The target is an AbrB/MazE/SpoVT family DNA-binding domain-containing protein from Acetobacteraceae, and the sequence used here may be just one domain of it.

Target sequence: MAHNYAKPLTEQVRIERVLSRIPQDWGIRVERVPSQGWKAYLHPPEYDEQEGMFFETLAEALEDIWRKMRR

The site spans helical surfaces rich in charged side chains, together with neighboring loop and strand residues. The binder is a 124-residue nanobody, with three variable loops (CDR1, CDR2 and CDR3) on a shared framework.

Starting design: EVQLVESGGGLVQPGGSLRLSCAASGRIPDDGMLGWYRQAPGKGRELVAGISVISGITGYADSVKGRFTISRDNAKNTLYLQMNSLRPEDTAVYYCAFFDLSVPPGSGEKSEYWGQGTLVTVSS

The predicted pose of the binder on its target:
């Protein structure tokens, strides 16, 4: 996919962007609970797994856990 | 540069309500998350509620779900936290924050913006 296009901020674009920013040696998992929505977790090597909040959509759950990143 | 200013904190009895406001100066980019955090005496700062700028979808910490409501008035460039059924354990300094998701990791560009905080005390 070419980077010379400005993509709209659709849910798919937002998900792809978060996943592309996460280092390949980090653990990622997501949880879906029908009554609560989505929650994401990130696990940097040699550090404790980080837990996000529940959001109605996967995009928001992934962005939520990403905002906790330190870089 | 985004600047955030909280207001609406105060002293309230258990079971009471308060509405916090966070006025933003400057444009809030669509590509980010706004949130309310709180810090109780002797504790770390914790996320209480978040809202996606582009979608308006909200999330809450388990401890406040059902009692607190985050909302935004785009025309006034203001974020709100409606706090109902307040408890003594809700006593904290409450902070408004914006996280700019458009900033790539490692760029060195500022991606976090915080207000000064507003004190909420829940006591009989």
């Amino acid at each position: 996919m070419a980077h010379n296009y400005a993509k709209p901020l659709t849910e798919q674009v937002r998900i792809e962007r978060v996943l592309s920013r996460i280092p390949q040696d980090w653990g990622i998992r997501v949880e879906r609970v029908p009554s609560q929505g989505w929650k994401a977790y990130l696990h940097p090597p040699e550090y404790d797994e980080q837990e996000g909040m529940f959001f109605e959509t996967l995009a928001e759950a992934l962005e939520d856990i990403w905002r906790k990143m330190r870089r | 540069e985004v600047q955030l200013v909280e207001s609406g904190g105060g002293l309230v009895q258990p079971g009471g309500s308060l509405r916090l406001s966070c006025a933003a100066s400057g444009r809030i980019p669509d590509d980010g998350m706004l949130g309310w955090y709180r810090q109780a005496p002797g504790k770390g700062r914790e996320l209480v509620a978040g809202i996606s700028v582009i979608s308006g979808i909200t999330g809450y910490a388990d401890s406040v779900k059902g009692r607190f409501t985050i909302s935004r008035d785009n025309a006034k460039n203001t974020l709100y936290l409606q706090m109902n059924s307040l408890r003594p354990e809700d006593t904290a300094v409450y902070y408004c924050a914006f996280f700019d998701l458009s900033v790539p990791p490692g760029s060195g560009e500022k991606s976090e913006y915080w207000g000064q905080g507003t004190l909420v005390t829940v006591s009989s």

Residues are numbered sequentially along each chain, without an antibody numbering scheme. Each trial makes substitutions in the template, meaning the best binder so far. All structures and binding outcomes here come from computation, not measurement.

Problem: Binder I54, in CDR2, rests against the target's L9. What does I54F do?

Solution: Predicted binding is essentially unchanged, and the starting design remains the template. The phenylalanine lies against target P8 instead. Elsewhere, binder D31 moves off target L9 and binder E112 meets target R71. Trading one nonpolar neighbor for another seems to bring no net benefit.

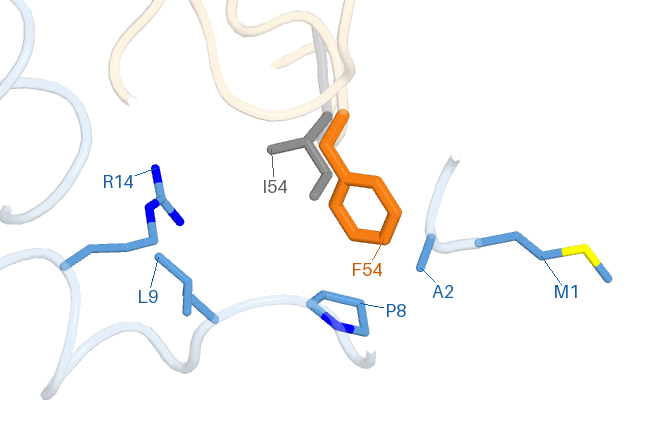
I54F near target P8, L9 and R14, with the old side chain in gray, the new one in orange and target residues in blue. Throughout, dashed lines are the polar contacts of just the one model drawn; the text follows the consensus of the predictions, so the two can differ.

Problem: Binder D31, in CDR1, touches target L9 and forms a salt bridge with R17, though it also sits near the like-charged E63. Binder P105, in CDR3, lies against target R21 and W66. How does D31Y+P105Y fare?

Solution: Predicted affinity is much lower, so the pair is dropped. Binder Y31 contacts target L9 and R14 and hydrogen bonds to E63, while binder Y105 reaches target P23, W26, W66 and M69. The new contacts may not repay the loss of the salt bridge and of proline's loop-stiffening ring, but the two effects cannot be separated.

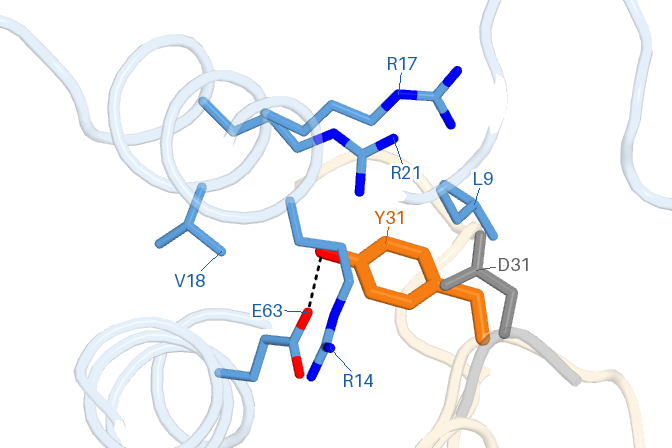
D31Y with target L9, R14, R17, R21 and E63.

Problem: Binder E112, in CDR3, has no steady contact with the target. What happens with E112D, which keeps the charge and removes one carbon?

Solution: Predicted binding is improved, and E112D joins the template. The aspartate forms a salt bridge with target R70. Its shorter, less flexible side chain probably holds the negative charge where the arginine can use it. The gain comes even though binder D62 now sits near another acid, target E51.

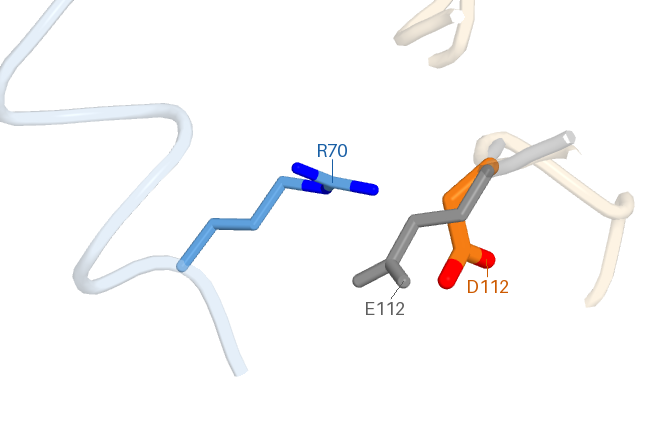
E112D with target R70.

Problem: Binder G50, in CDR2, only grazes target M53, F55 and R67. What is the effect of G50E?

Solution: Predicted binding is sharply reduced, and G50 stays. The variant has no reliable modelled pose, so its contacts are unknown. A glutamate might seem a natural partner for target R67, but glycine may be what lets the surfaces approach closely, leaving no room for a long, charged side chain.

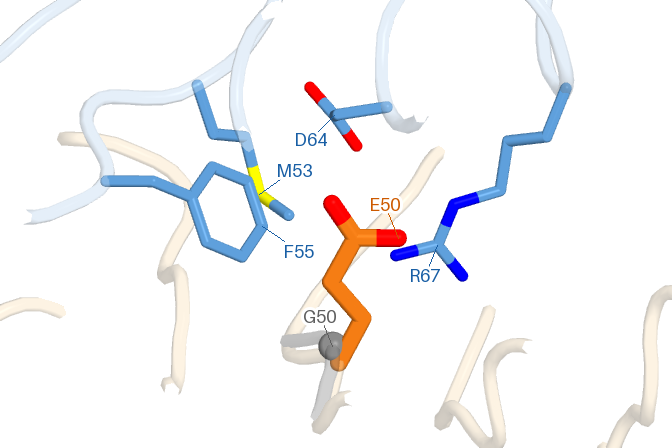
G50E laid onto the template's pose, with target M53, F55, D64 and R67.

Problem: Binder S55, in CDR2, hydrogen bonds to target E60. Binder L101, in CDR3, leans on target E63 and hydrogen bonds to R21 through its backbone. What comes of S55R+L101W?

Solution: The result is far lower predicted affinity, and neither substitution is kept. No convincing arrangement of the complex emerges. Arginine could in principle pair with target E60, but both new side chains are much larger than the old ones, and either could crowd the interface.

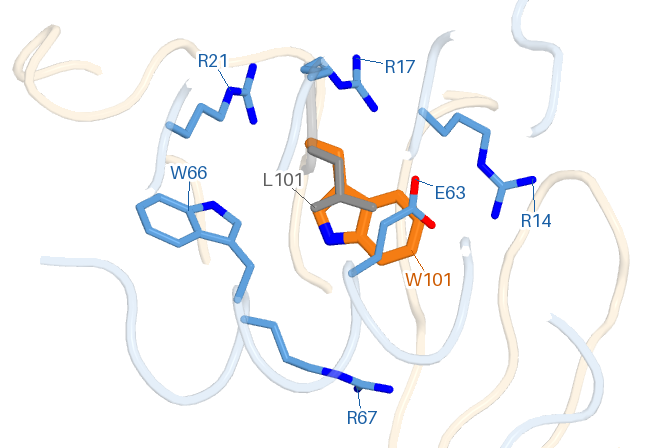
L101W laid onto the template's pose, with target R17, R21, E63, W66 and R67.

Problem: Binder S102, in CDR3, makes only glancing contact with target R17 and R21. How does the design respond to S102Y?

Solution: Predicted binding is reduced, so the serine remains. The tyrosine lies against target R17, and its backbone hydrogen bonds to R21. Other contacts shift as well: binder M33 trades target R67 for D64, while binder Y37 and D100 gain hydrogen bonds to target R67 and R70, respectively. These contacts do not explain the loss.

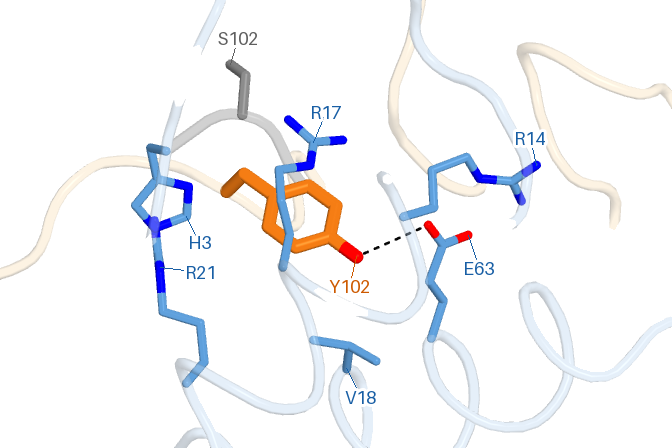
S102Y with target R14, R17, R21 and E63.

Problem: Binder G59, in CDR2, brushes the target loop of M53, F54 and F55. What does a single added methyl group, G59A, do?

Solution: Predicted affinity is drastically lower, and the template keeps its glycine. The binder no longer settles into a dependable pose. The target loop may pass too close for any side chain, or the binder's backbone may need a shape that glycine adopts most easily.

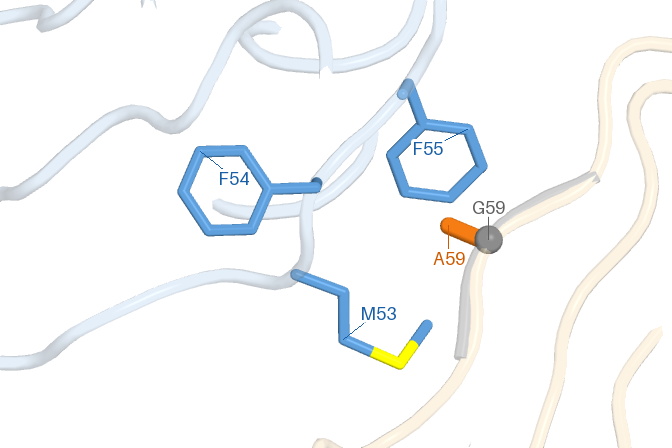
G59A laid onto the template's pose, with target M53, F54 and F55.

Problem: Binder I54 still sits against target L9. What about I54Y?

Solution: The substitution leaves predicted binding about the same and is not adopted. Like phenylalanine, tyrosine rests on target P8, and binder D31 again loses touch with target L9. Binder M33 gains contact with target D64, and the backbone of binder L34 bonds to target R67. The position appears to tolerate an aromatic ring without profiting from it.

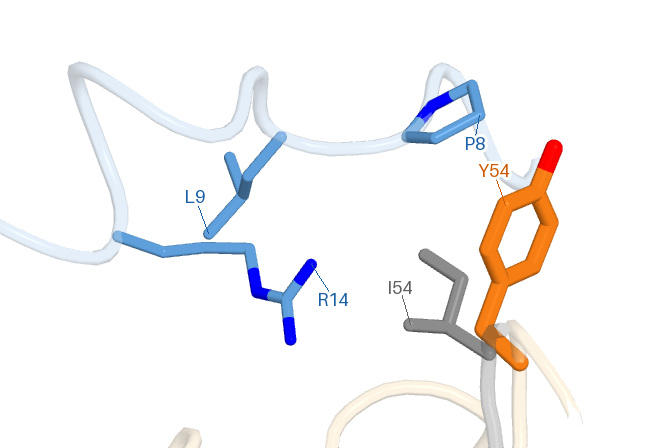
I54Y with target P8, L9 and R14.

Problem: Binder T58, in CDR2, skims target F54 and F55, and binder D112 holds the salt bridge to target R70. Where does T58Y+D112W lead?

Solution: Predicted binding is greatly reduced, and both substitutions are discarded. The modelled pose is too uncertain to read. Tryptophan cannot form the salt bridge that accompanied the earlier gain, which is one plausible cause, but a bulky tyrosine beside binder G59 could also be responsible.

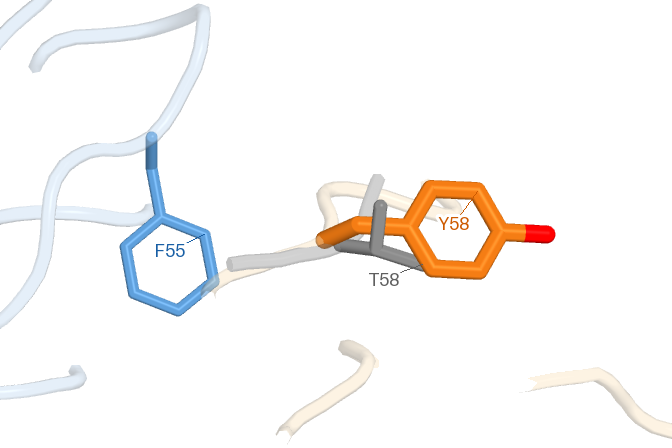
T58Y laid onto the template's pose, with target F55.

Problem: Binder L101 contacts target E63, and its backbone bonds to target R21. What happens when L101I replaces leucine with its isomer?

Solution: Predicted affinity is much lower, so L101 stays. Isoleucine keeps both interactions, and although binder M33 slips from target R67 to D64, binder Y37 and V103 gain hydrogen bonds to the target. The contacts offer no clear explanation. Isoleucine branches closer to the backbone, so one possibility is that CDR3 depends on leucine's particular shape.

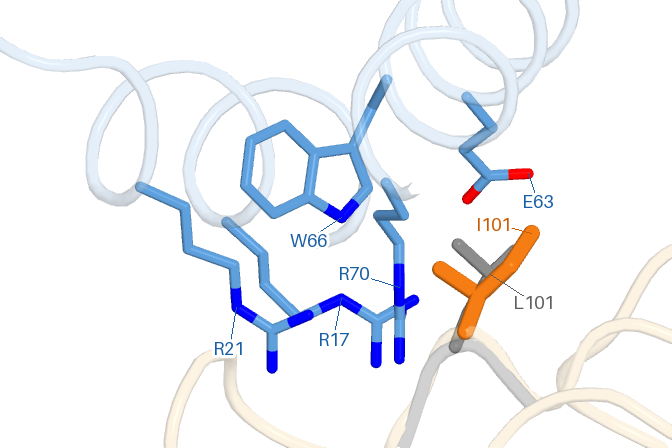
L101I with target R17, R21, E63, W66 and R70.

Problem: Binder D31 touches target L9 and pairs with R17, with target E63 nearby. What does the longer acid of D31E do?

Solution: With this substitution predicted binding is reduced, and the aspartate is retained. Glutamate preserves the salt bridge and the L9 contact, adds packing against target R17 and remains near E63. No lost contact accounts for the result, though a more flexible side chain may be costlier to hold in place.

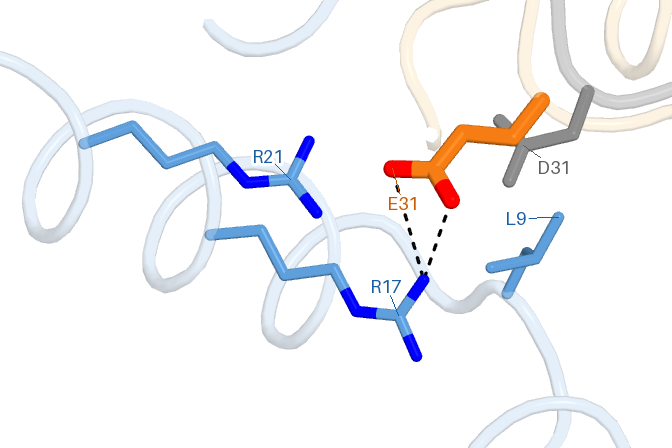
D31E with target L9, R17 and R21.

Problem: Binder F99, in CDR3, lies against target R67 and R70. What follows from adding a hydroxyl with F99Y?

Solution: Predicted affinity is higher, and F99Y is carried forward alongside E112D. The tyrosine keeps the contacts with both arginines and now also touches and hydrogen bonds to target W66. The likely advantage is that the ring preserves an existing fit while the hydroxyl reaches a new partner.

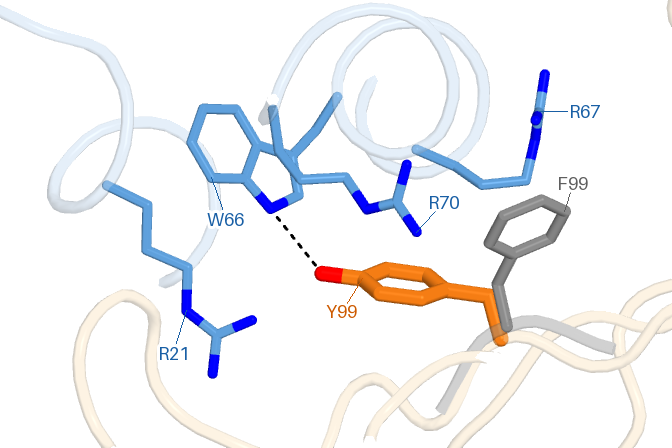
F99Y with target R21, W66, R67 and R70.

Problem: In the current template, binder I54 has only light contact with target L9 and R14. Binder I57, also in CDR2, rests on target F55, T57 and E60. How does I54L+I57N turn out?

Solution: Predicted binding is improved, and both substitutions enter the template. Binder L54 settles against target R14, and binder N57 hydrogen bonds to target E56 and E60, while binder S52 gives up its own bond to E60. An amide that donates hydrogen bonds plausibly suits this acidic patch better than a hydrocarbon does, but the gain belongs to the pair.

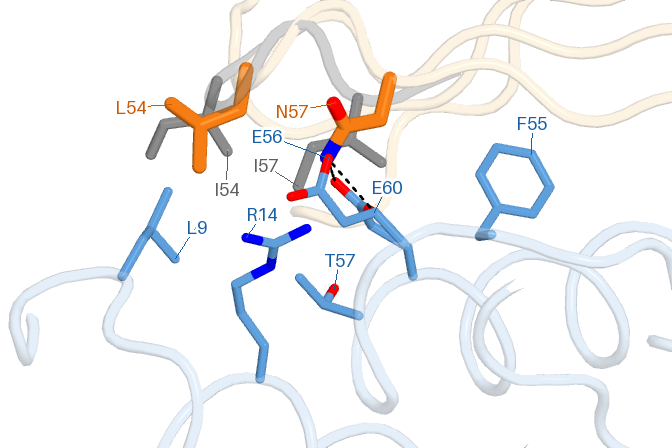
I54L+I57N with target L9, R14, F55, E56, T57 and E60.

Problem: Binder G59 remains in faint contact with target M53, F54 and F55. What is the result of G59R?

Solution: Predicted binding is severely reduced, and the substitution is set aside. As with alanine, no trustworthy pose is found. That a tiny nonpolar side chain and a long charged one fare alike suggests that this position needs glycine itself.

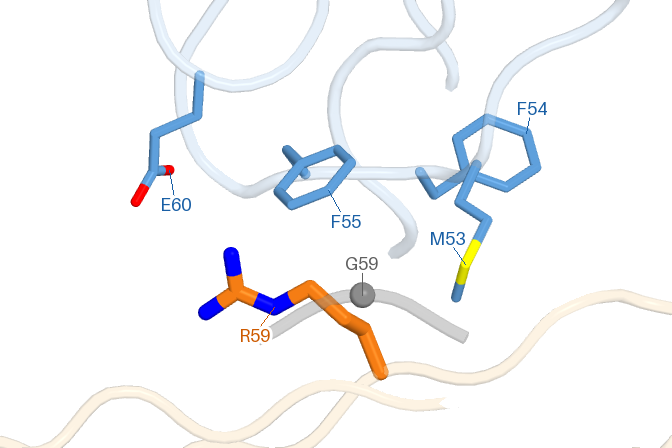
G59R laid onto the template's pose, with target M53, F54, F55 and E60.

Problem: Binder N57 touches and hydrogen bonds to target E56 and E60. What does N57Y do?

Solution: Predicted affinity is lower, so N57 is kept. The tyrosine lies against target E56, T57 and E60 without hydrogen bonding to them, although binder S52 recovers its bond to E60. This supports the idea that a compact hydrogen bond donor serves better here than a broad ring.

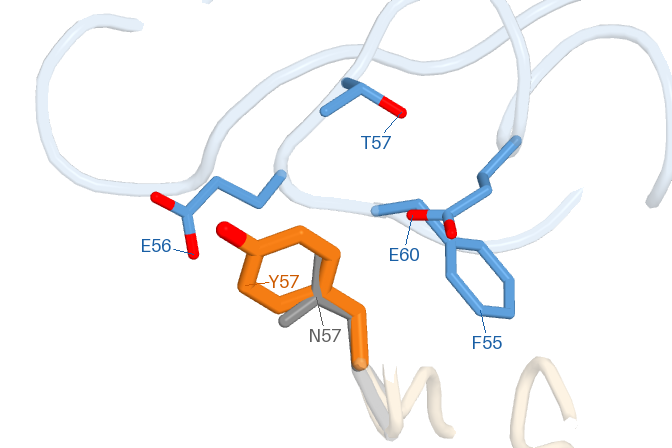
N57Y with target F55, E56, T57 and E60.

Problem: Binder D31 contacts target L9 and pairs with R17, while binder L101 meets target R21 and E63. How does D31T+L101I fare?

Solution: Predicted binding is strongly reduced, and the template stands. The complex has no well-defined pose. Threonine removes the charge needed for the salt bridge, but L101I already caused a large loss by itself, so the share due to D31T is unknown.

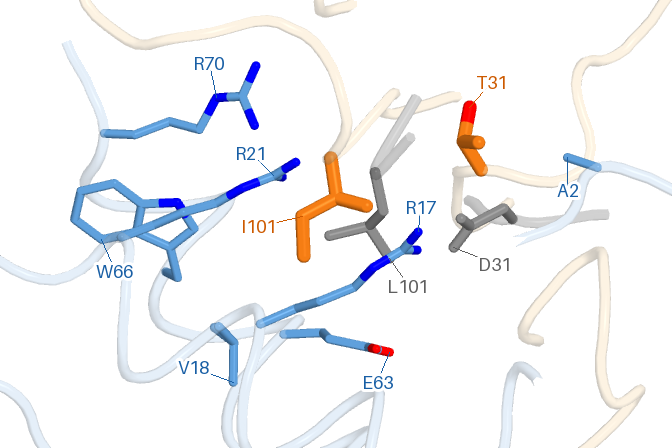
D31T+L101I with target R17, R21, E63, W66 and R70.

The best design overall carries I54L+I57N+F99Y+E112D. Its predicted binding is greatly improved over the start, and its interface is modelled with confidence.

Final design: EVQLVESGGGLVQPGGSLRLSCAASGRIPDDGMLGWYRQAPGKGRELVAGISVLSGNTGYADSVKGRFTISRDNAKNTLYLQMNSLRPEDTAVYYCAFYDLSVPPGSGEKSDYWGQGTLVTVSS

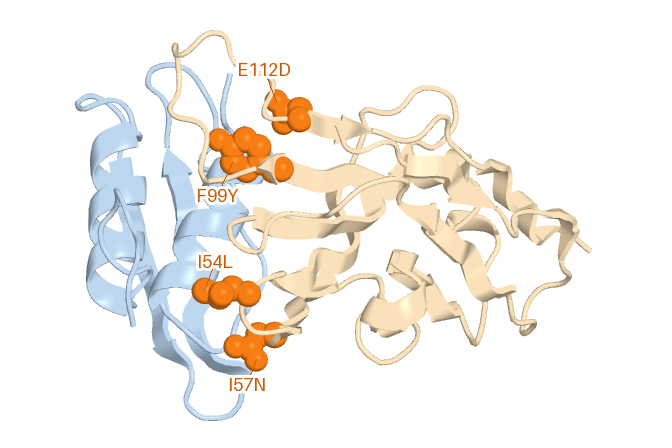
The whole final complex, with the target in pale blue, the binder in pale orange and the side chains that differ from the start as orange spheres.

For this target, the predictions favor short acids facing the arginines, with binder D31 at target R17 and binder D112 at target R70. They favor tyrosine at binder position 99, against target W66, R67 and R70, and small hydrogen bond donors at the acidic patch, with binder S55 at target E60 and binder N57 at target E56 and E60. Leucine is preferred at binder position 101, beside target R21 and E63. Binder M33 and L47, never varied, supply packing around target M53, F55 and R67. Binder position 54 accepts several hydrophobic or aromatic side chains and ends as a leucine against target R14.

The predictions argue against replacing the glycines at binder positions 50 and 59, lengthening the acids at 31 and 112, using isoleucine at 101, or putting tyrosine at 57 or 102. No trial that adds a large side chain improves predicted binding. What they favor is a modest change that gives a polar group a well-placed partner while preserving the existing fit.